Designing a minibinder against a Turicibacter G39P-domain protein

The target is a replicative helicase inhibitor G39P N-terminal domain-containing protein from Turicibacter.

Target sequence: MTQLEFTKGMTILSVTYPKFEVDQTTMEVWYSFFEDIRADVFIAAVKSYVRNSKFAPTVNELLSHCEESKVIILNDTLKLMYQQGYFHQGVDDNQAHRNYEKANQWIQYGTEPDWLKDDMRSYRRAQLNQQGQLKLT

Starting binder: QSSSEDESLEKQILATLLEQFAESDGDDDDEKAEEIQAVKELYEAGASEAEIRAFVRLILAFIRN

Computed backbone of the complex, before any changes:
């Protein structure tokens, strides 16, 4: 993740926890531990942490939340792939396992594969339109 | 002394950021443009004043090194 992306997450921590001092040294040291983490994983981890904790995180606590958020993001992606029919056409346990590995490789590469981006973008747009047309009743 | 308007505060924050960019020895216009755009996106998303001020301070402290 870029320095600017990291700064967005650290800003959330800084405003949430008044006693958490974030100066140049803190930013430099913490970035050295988080720089290889994807921005979407990091932001999700920060938001999850602040919803569940009274106190500012340590580096280790926030790293652990990044691993949890990575698993949640992977599972949500696999659920969307299932809803889009990636697993529908006679998928056996071996094919399901290979599709889980492909989604996990997407998380590890730090970027969504092009074939998945196009399919998921169309699905997410269709889902939002359906939800936007259906009012709460 | 009370602040008169939120738009006045927006102008103050952006002016502070632009002054720091002008004093920078680095001539990285693309990086400066990305930082300004990110601040504008926070304004447009309705981020709190505290969040915007903190974001600008951390940009200046961390990235403008």
């Amino acid at each position: 993740m870029t320095q600017l992306e990291f700064t967005k997450g650290m800003t959330i921590l800084s405003v949430t926890y008044p006693k958490f001092e974030v100066d140049q040294t803190t930013m430099e040291v913490w970035y050295s531990f988080f720089e290889d983490i994807r921005a979407d994983v990091f932001i999700a981890a920060v938001k999850s942490y602040v919803r569940n904790s009274k106190f500012a995180p340590t580096v280790n606590e926030l790293l652990s939340h990044c691993e949890e958020s990575k698993v949640i993001i992977l599972n949500d992606t696999l659920k969307l792939m299932y809803q889009q029919g990636y697993f529908h056409q006679g998928v056996d346990d071996n094919q399901a396992h290979r599709n889980y590995e492909k989604a996990n490789q997407w998380i590890q590469y730090g970027t969504e594969p092009d074939w998945l981006k196009d399919d998921m973008r169309s699905y997410r747009r269709a889902q939002l339109n359906q939800q936007g047309q259906l009012k709460l009743t | 002394q009370s602040s008169s308007e939120d738009e006045s505060l927006e102008k103050q924050i952006l002016a502070t950021l632009l002054e720091q960019f002008a004093e920078s020895d680095g001539d990285d216009d693309d990086e400066k443009a990305e930082e300004i755009q990110a601040v504008k996106e926070l304004y447009e998303a309705g981020a709190s004043e505290a969040e915007i001020r903190a974001f600008v301070r951390l940009i200046l402290a961390f990235i403008r090194n």

All structures and binding changes here come from a computational model, not from measurement.

What is the predicted effect of A50T/I59L on binding? Negative, so the starting binder remains the working design. Both swaps lie in the binder's third helix. T50 only grazes the target's V15, as alanine did, and L59 still rests against the target's L4. However, binder F55 loses L4 and binder N65 loses its hydrogen bond to the target's Q24, suggesting a small shift in how the helix sits.

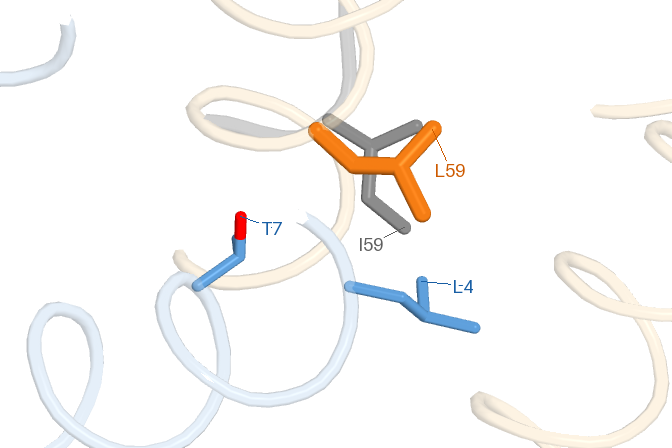
I59L beside the target's L4 and T7, with the old side chain gray, the new one orange and target residues blue. Dashes in these pictures mark polar contacts in a single prediction; some don't hold up in repeat predictions, and the text doesn't count them.

Is the L58K/F62M mutant expected to bind worse than the working design? Yes, far worse, and the model cannot place it reliably. In the third helix, L58 lay against the target's M10, V22 and M27, and F62 against Q3, F6, M27, E28 and Y31. Putting a charge on this largely hydrophobic surface while removing the ring probably undermines the interface.

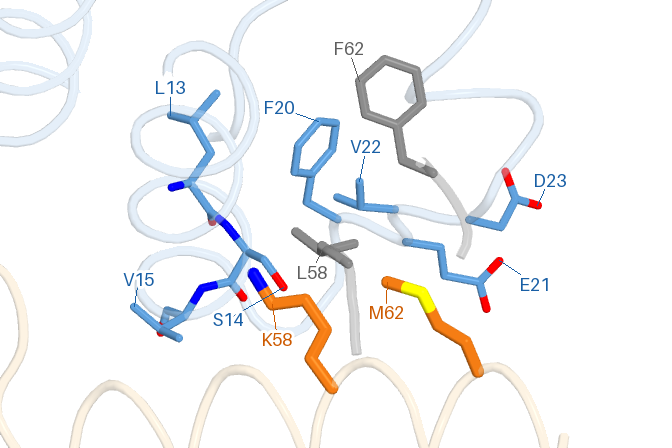
L58K/F62M laid onto the earlier design's pose, near the target's S14, V15 and V22.

Would the binder do better or worse after A50N/E51D? Worse, the model suggests. N50 remains marginal to the interface. E51 leaned on the target's V15, whereas the shorter D51 only skims T11 and V15. Lost reach may matter, and both new residues are also poorer helix formers.

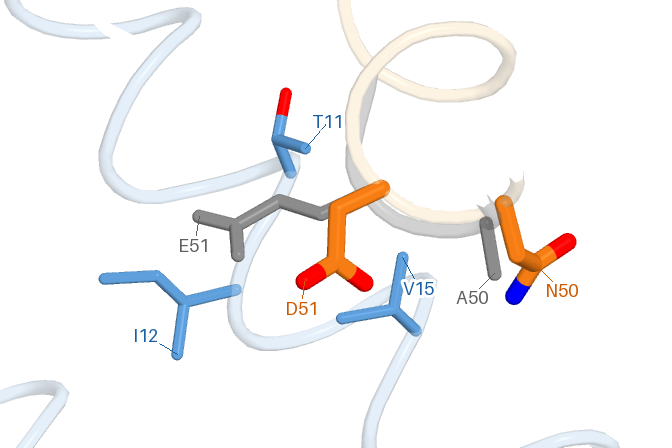
A50N/E51D beside the target's T11, I12 and V15.

Before ordering F62Y/I63A, should we expect it to hurt binding? Yes, severely, and no dependable complex emerges. Tyrosine adds a hydroxyl that the pocket around F62 may not accommodate, while alanine removes the bulk with which I63 covered the target's Q3 and L4. Either could be responsible.

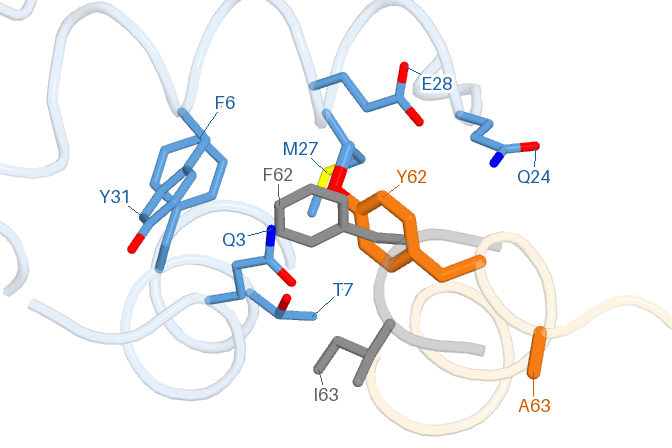
F62Y/I63A with the target's Q3, F6, M27 and Y31.

What does A54E/A61I do to predicted binding? It improves it, and this mutant becomes the working design. Both third-helix alanines hardly reached the target. Now E54 lies along the target's T11, S14 and V15 and hydrogen-bonds to S14, while I61 settles against D23 and Q24. Larger side chains seem to fill unused space on either side of the central contacts, though their shares of the gain cannot be separated.

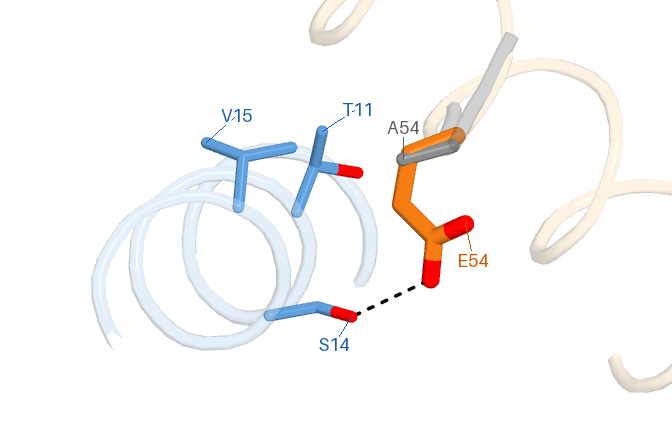
A54E beside the target's T11, S14 and V15.

Does F21I/R64A bind worse than the working design in the model? No, it does better, and both swaps are carried forward. Neither position 21, in the first helix, nor 64, in the tail, holds a steady target contact before or after. Elsewhere, binder I61 gains a backbone hydrogen bond to the target's Q24, and binder E35 eases off L4. Any benefit is presumably indirect.

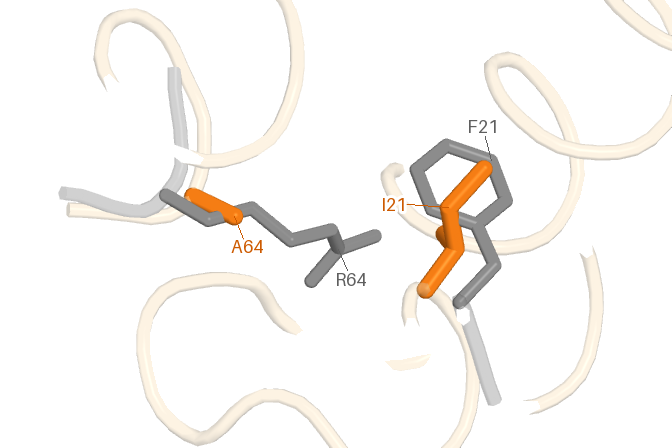
F21I/R64A, with no target residue close enough to draw.

Is binding predicted to be better or worse after E35V/A50R? Much worse. V35, in the second helix, brushes the target's L4 as glutamate did. R50 now presses on the target's V15 and hydrogen-bonds to its backbone, and binder I59 picks up T7. These added contacts do not explain the drop, although valine's poor fit in helices could contribute.

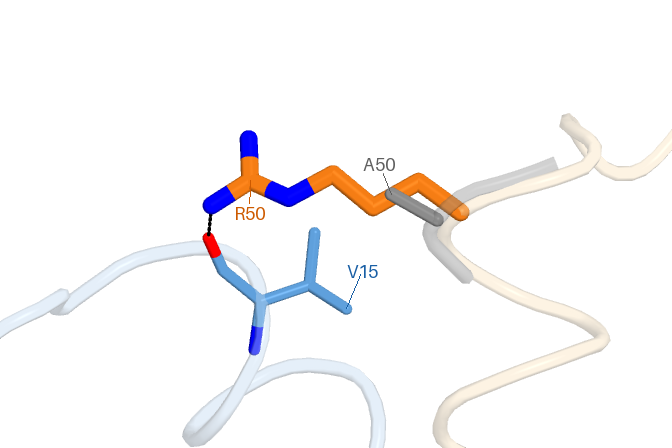
A50R beside the target's V15.

Would E51P/I59P harm predicted binding? Yes, greatly, leaving no trustworthy binding arrangement. E51 had sat lightly against the target's T11, I12 and V15, and I59 firmly against L4. Proline lacks the backbone hydrogen that a helix needs, so these swaps probably distort the main binding helix.

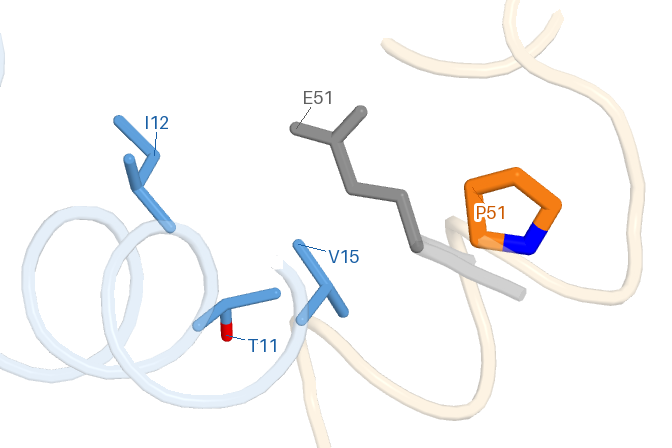
E51P laid onto the earlier design's pose, near the target's T11, I12 and V15.

What is the computed effect of E5A/I63M? Neutral, so the working design stands. Position 5, in the first helix, has no lasting target contact either way. M63 covers the target's Q3 and L4 as isoleucine did, suggesting that another sizeable hydrophobic residue can serve here. Binder I61 loses its backbone hydrogen bond with no evident net cost.

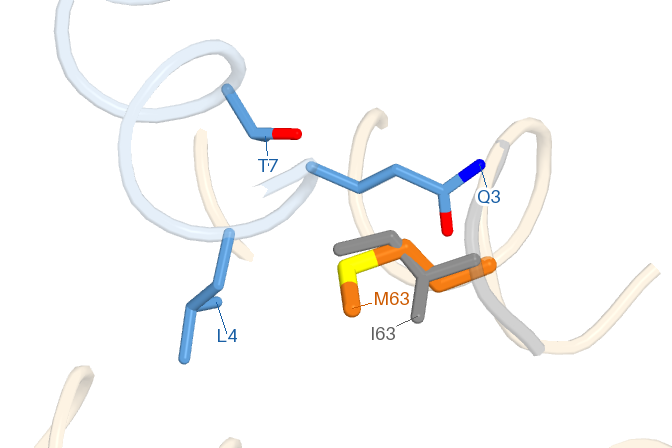
I63M beside the target's Q3, L4 and T7.

Is E34R/F62M predicted to be a weaker binder than the working design? Yes. Position 34, in the second helix, stays at the fringe of the target's L4. M62 retains the target's Q3 and M27 but gives up F6, E28 and Y31, and the neighboring I61 and I63 also lose contacts. A slim, flexible chain apparently cannot fill the space the ring occupied.

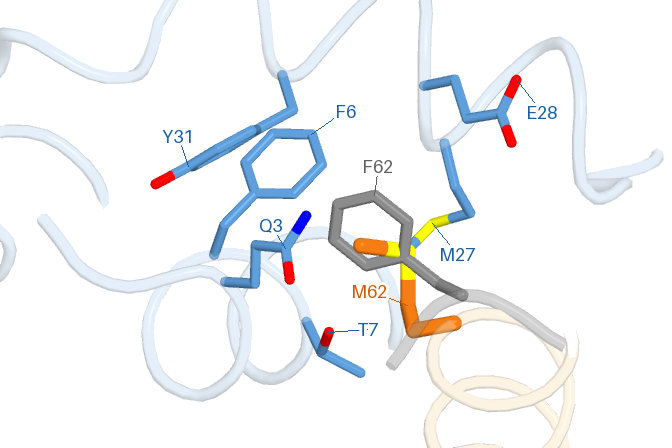
F62M among the target's Q3, F6, M27, E28 and Y31.

With A38D/F62M, would the binder hold the target more tightly or less? Less, by prediction. D38, in the second helix, keeps alanine's contact with the target's L4 and adds a salt bridge to K8. Yet M62 again reaches only Q3 and M27, and binder I61 loses its backbone hydrogen bond. The repeated pattern points to the missing ring, with the charge pair failing to compensate.

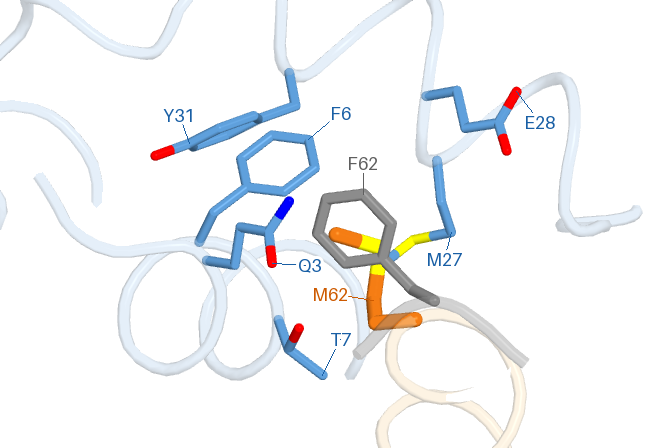
F62M, from the A38D/F62M mutant, near the target's Q3, F6, M27 and Y31.

If we ordered A50F/I61L, should we expect binding to suffer? No, it looks essentially unchanged, and neither swap is kept. F50 makes fuller contact with the target's V15 than alanine did. L61 keeps D23 and Q24 and adds M27, but lacks the backbone hydrogen bond. These edge positions appear to accept different hydrophobic shapes.

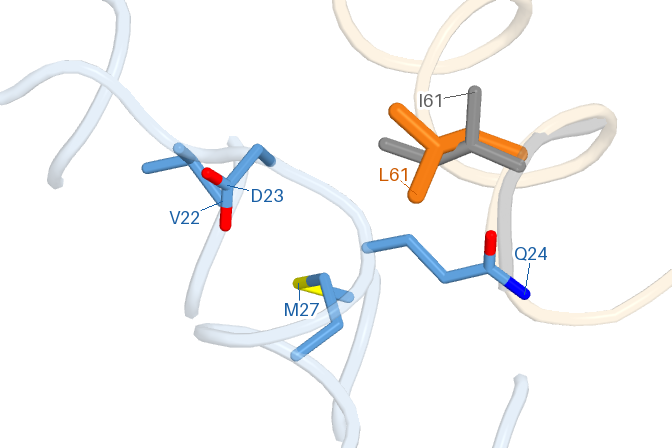
I61L beside the target's V22, D23, Q24 and M27.

How does E51Q/F62H affect predicted binding? Negatively. Q51 settles onto the target's V15. H62 contacts and hydrogen-bonds to the target's Q3 but abandons F6, M27, E28 and Y31, and binder I61 loses its backbone hydrogen bond. A smaller, polar ring seems a poor substitute for phenylalanine in this mostly nonpolar pocket.

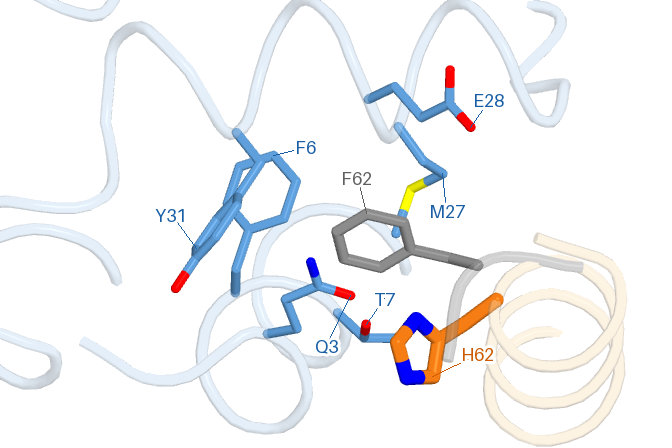
F62H with the target's Q3, F6, M27, E28 and Y31.

Does the model put E35A/I59T below the working design for binding? Yes, it is worse. A35 is as peripheral to the target's L4 as glutamate was. I59 sat snugly against L4, whereas T59 only grazes L4 and T7. The smaller, more polar threonine probably leaves that leucine poorly covered.

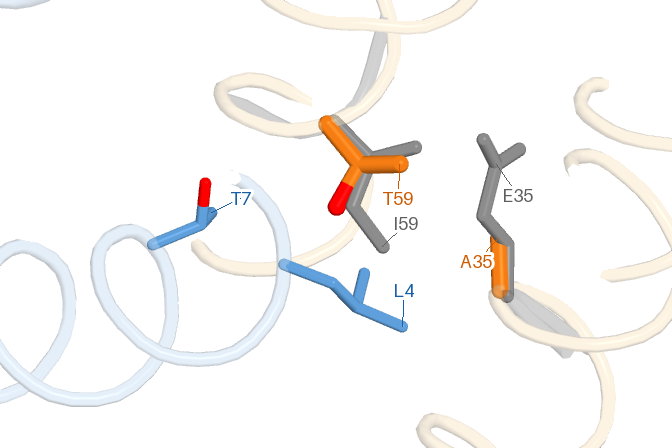
E35A/I59T near the target's L4 and T7.

Should binding be better or worse after L58R/F62Y? Far worse in the prediction, which finds no convincing way to dock the mutant. Arginine brings a bulky charge to where L58 met the target's M10, T11, V22 and M27, and tyrosine again adds a hydroxyl at 62. As with L58K/F62M, both central residues change together, so the blame cannot be divided.

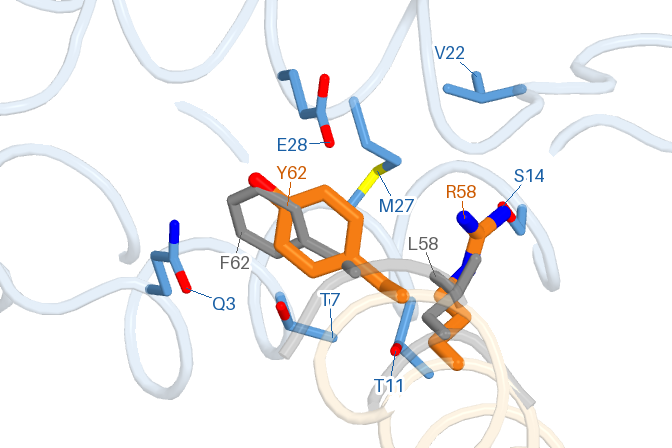
L58R/F62Y near the target's T7, T11, V22 and M27.

Is I61Q/I63D expected to hurt binding? Yes, badly. Q61 keeps the target's D23 and Q24, adds M27 and hydrogen-bonds to the backbone of Q24. D63, however, lets go of Q3 and L4, and binder F62 loses the target's E28. The likelier culprit is aspartate, a short, charged group in a spot that both isoleucine and methionine could cover.

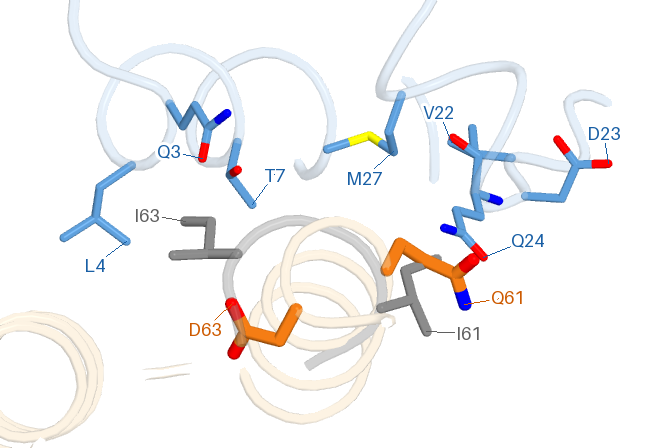
I61Q/I63D with the target's Q3, L4, D23, Q24 and M27.

What effect is predicted for A50G/F55L? Little or none, so the working design is unchanged. G50, like alanine, scarcely meets the target's V15. L55 loses phenylalanine's reach to L4 but keeps T7, K8 and T11. Hydrophobic cover seems to matter more here than an aromatic ring.

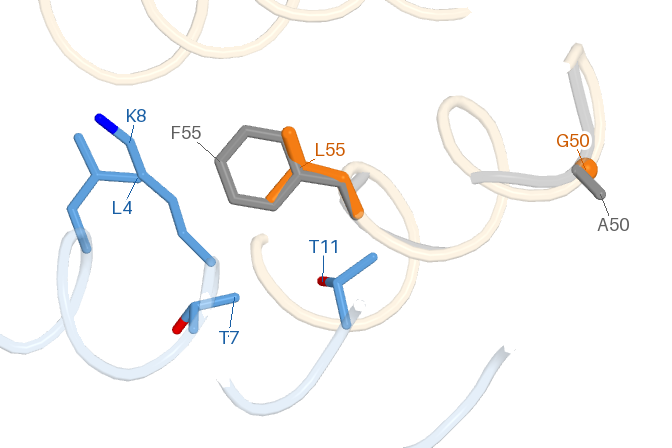
A50G/F55L near the target's L4, T7, K8 and T11.

Is E34D/E51F worse than the working design in predicted binding? No, they are comparable, and it is not adopted. D34 stays on the margin of the target's L4. F51 turns glutamate's light touch on the target's T11, I12 and V15 into real packing, yet the extra contact at this edge brings no clear gain.

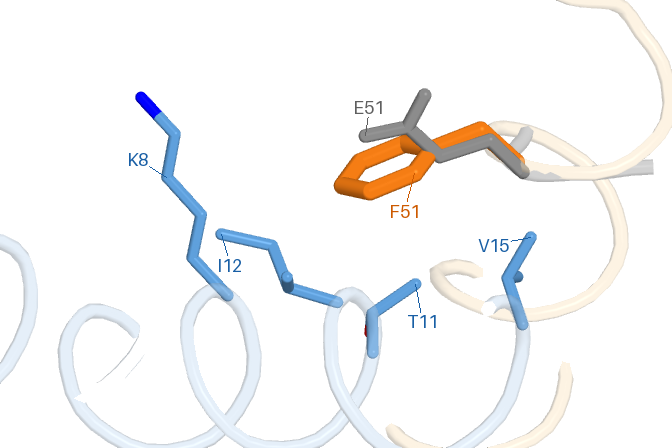
E51F beside the target's K8, T11, I12 and V15.

Which design comes out best overall? It is the starting binder with F21I/A54E/A61I/R64A, which has a confidently modelled interface and is predicted to bind far better than the start.

Final binder: QSSSEDESLEKQILATLLEQIAESDGDDDDEKAEEIQAVKELYEAGASEAEIREFVRLILIFIAN

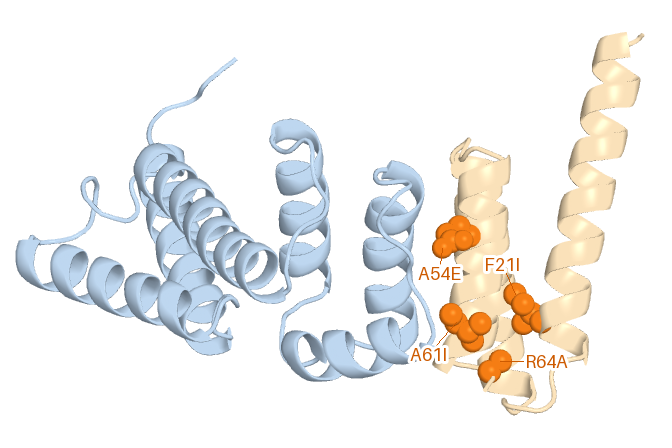
The whole final complex, with the target pale blue, the binder pale orange and side chains that differ from the start as orange spheres.

What does this target want from a binder? The predictions favor an unbroken third helix with a hydrophobic center: L58 against the target's M10, T11, V22 and M27, and F62 among Q3, F6, M27, E28 and Y31. Binder I59 and I63, helped by A38, cover the target's L4, and methionine appears acceptable at 63. Position 55 takes phenylalanine or leucine against the target's T7, K8 and T11.

Around that center, the model favors glutamate at 54 to reach the target's S14, and isoleucine or leucine at 61 against D23 and Q24. Binder R57 hydrogen-bonds to the backbone of the target's V22, and binder N65 to Q24. Since every swap came paired, individual effects remain inferences, but the predictions argue against replacing F62, charge at 58 or 63, a small polar residue at 59, and proline in this helix. Extra contacts at 50 and 51 show no predicted net benefit.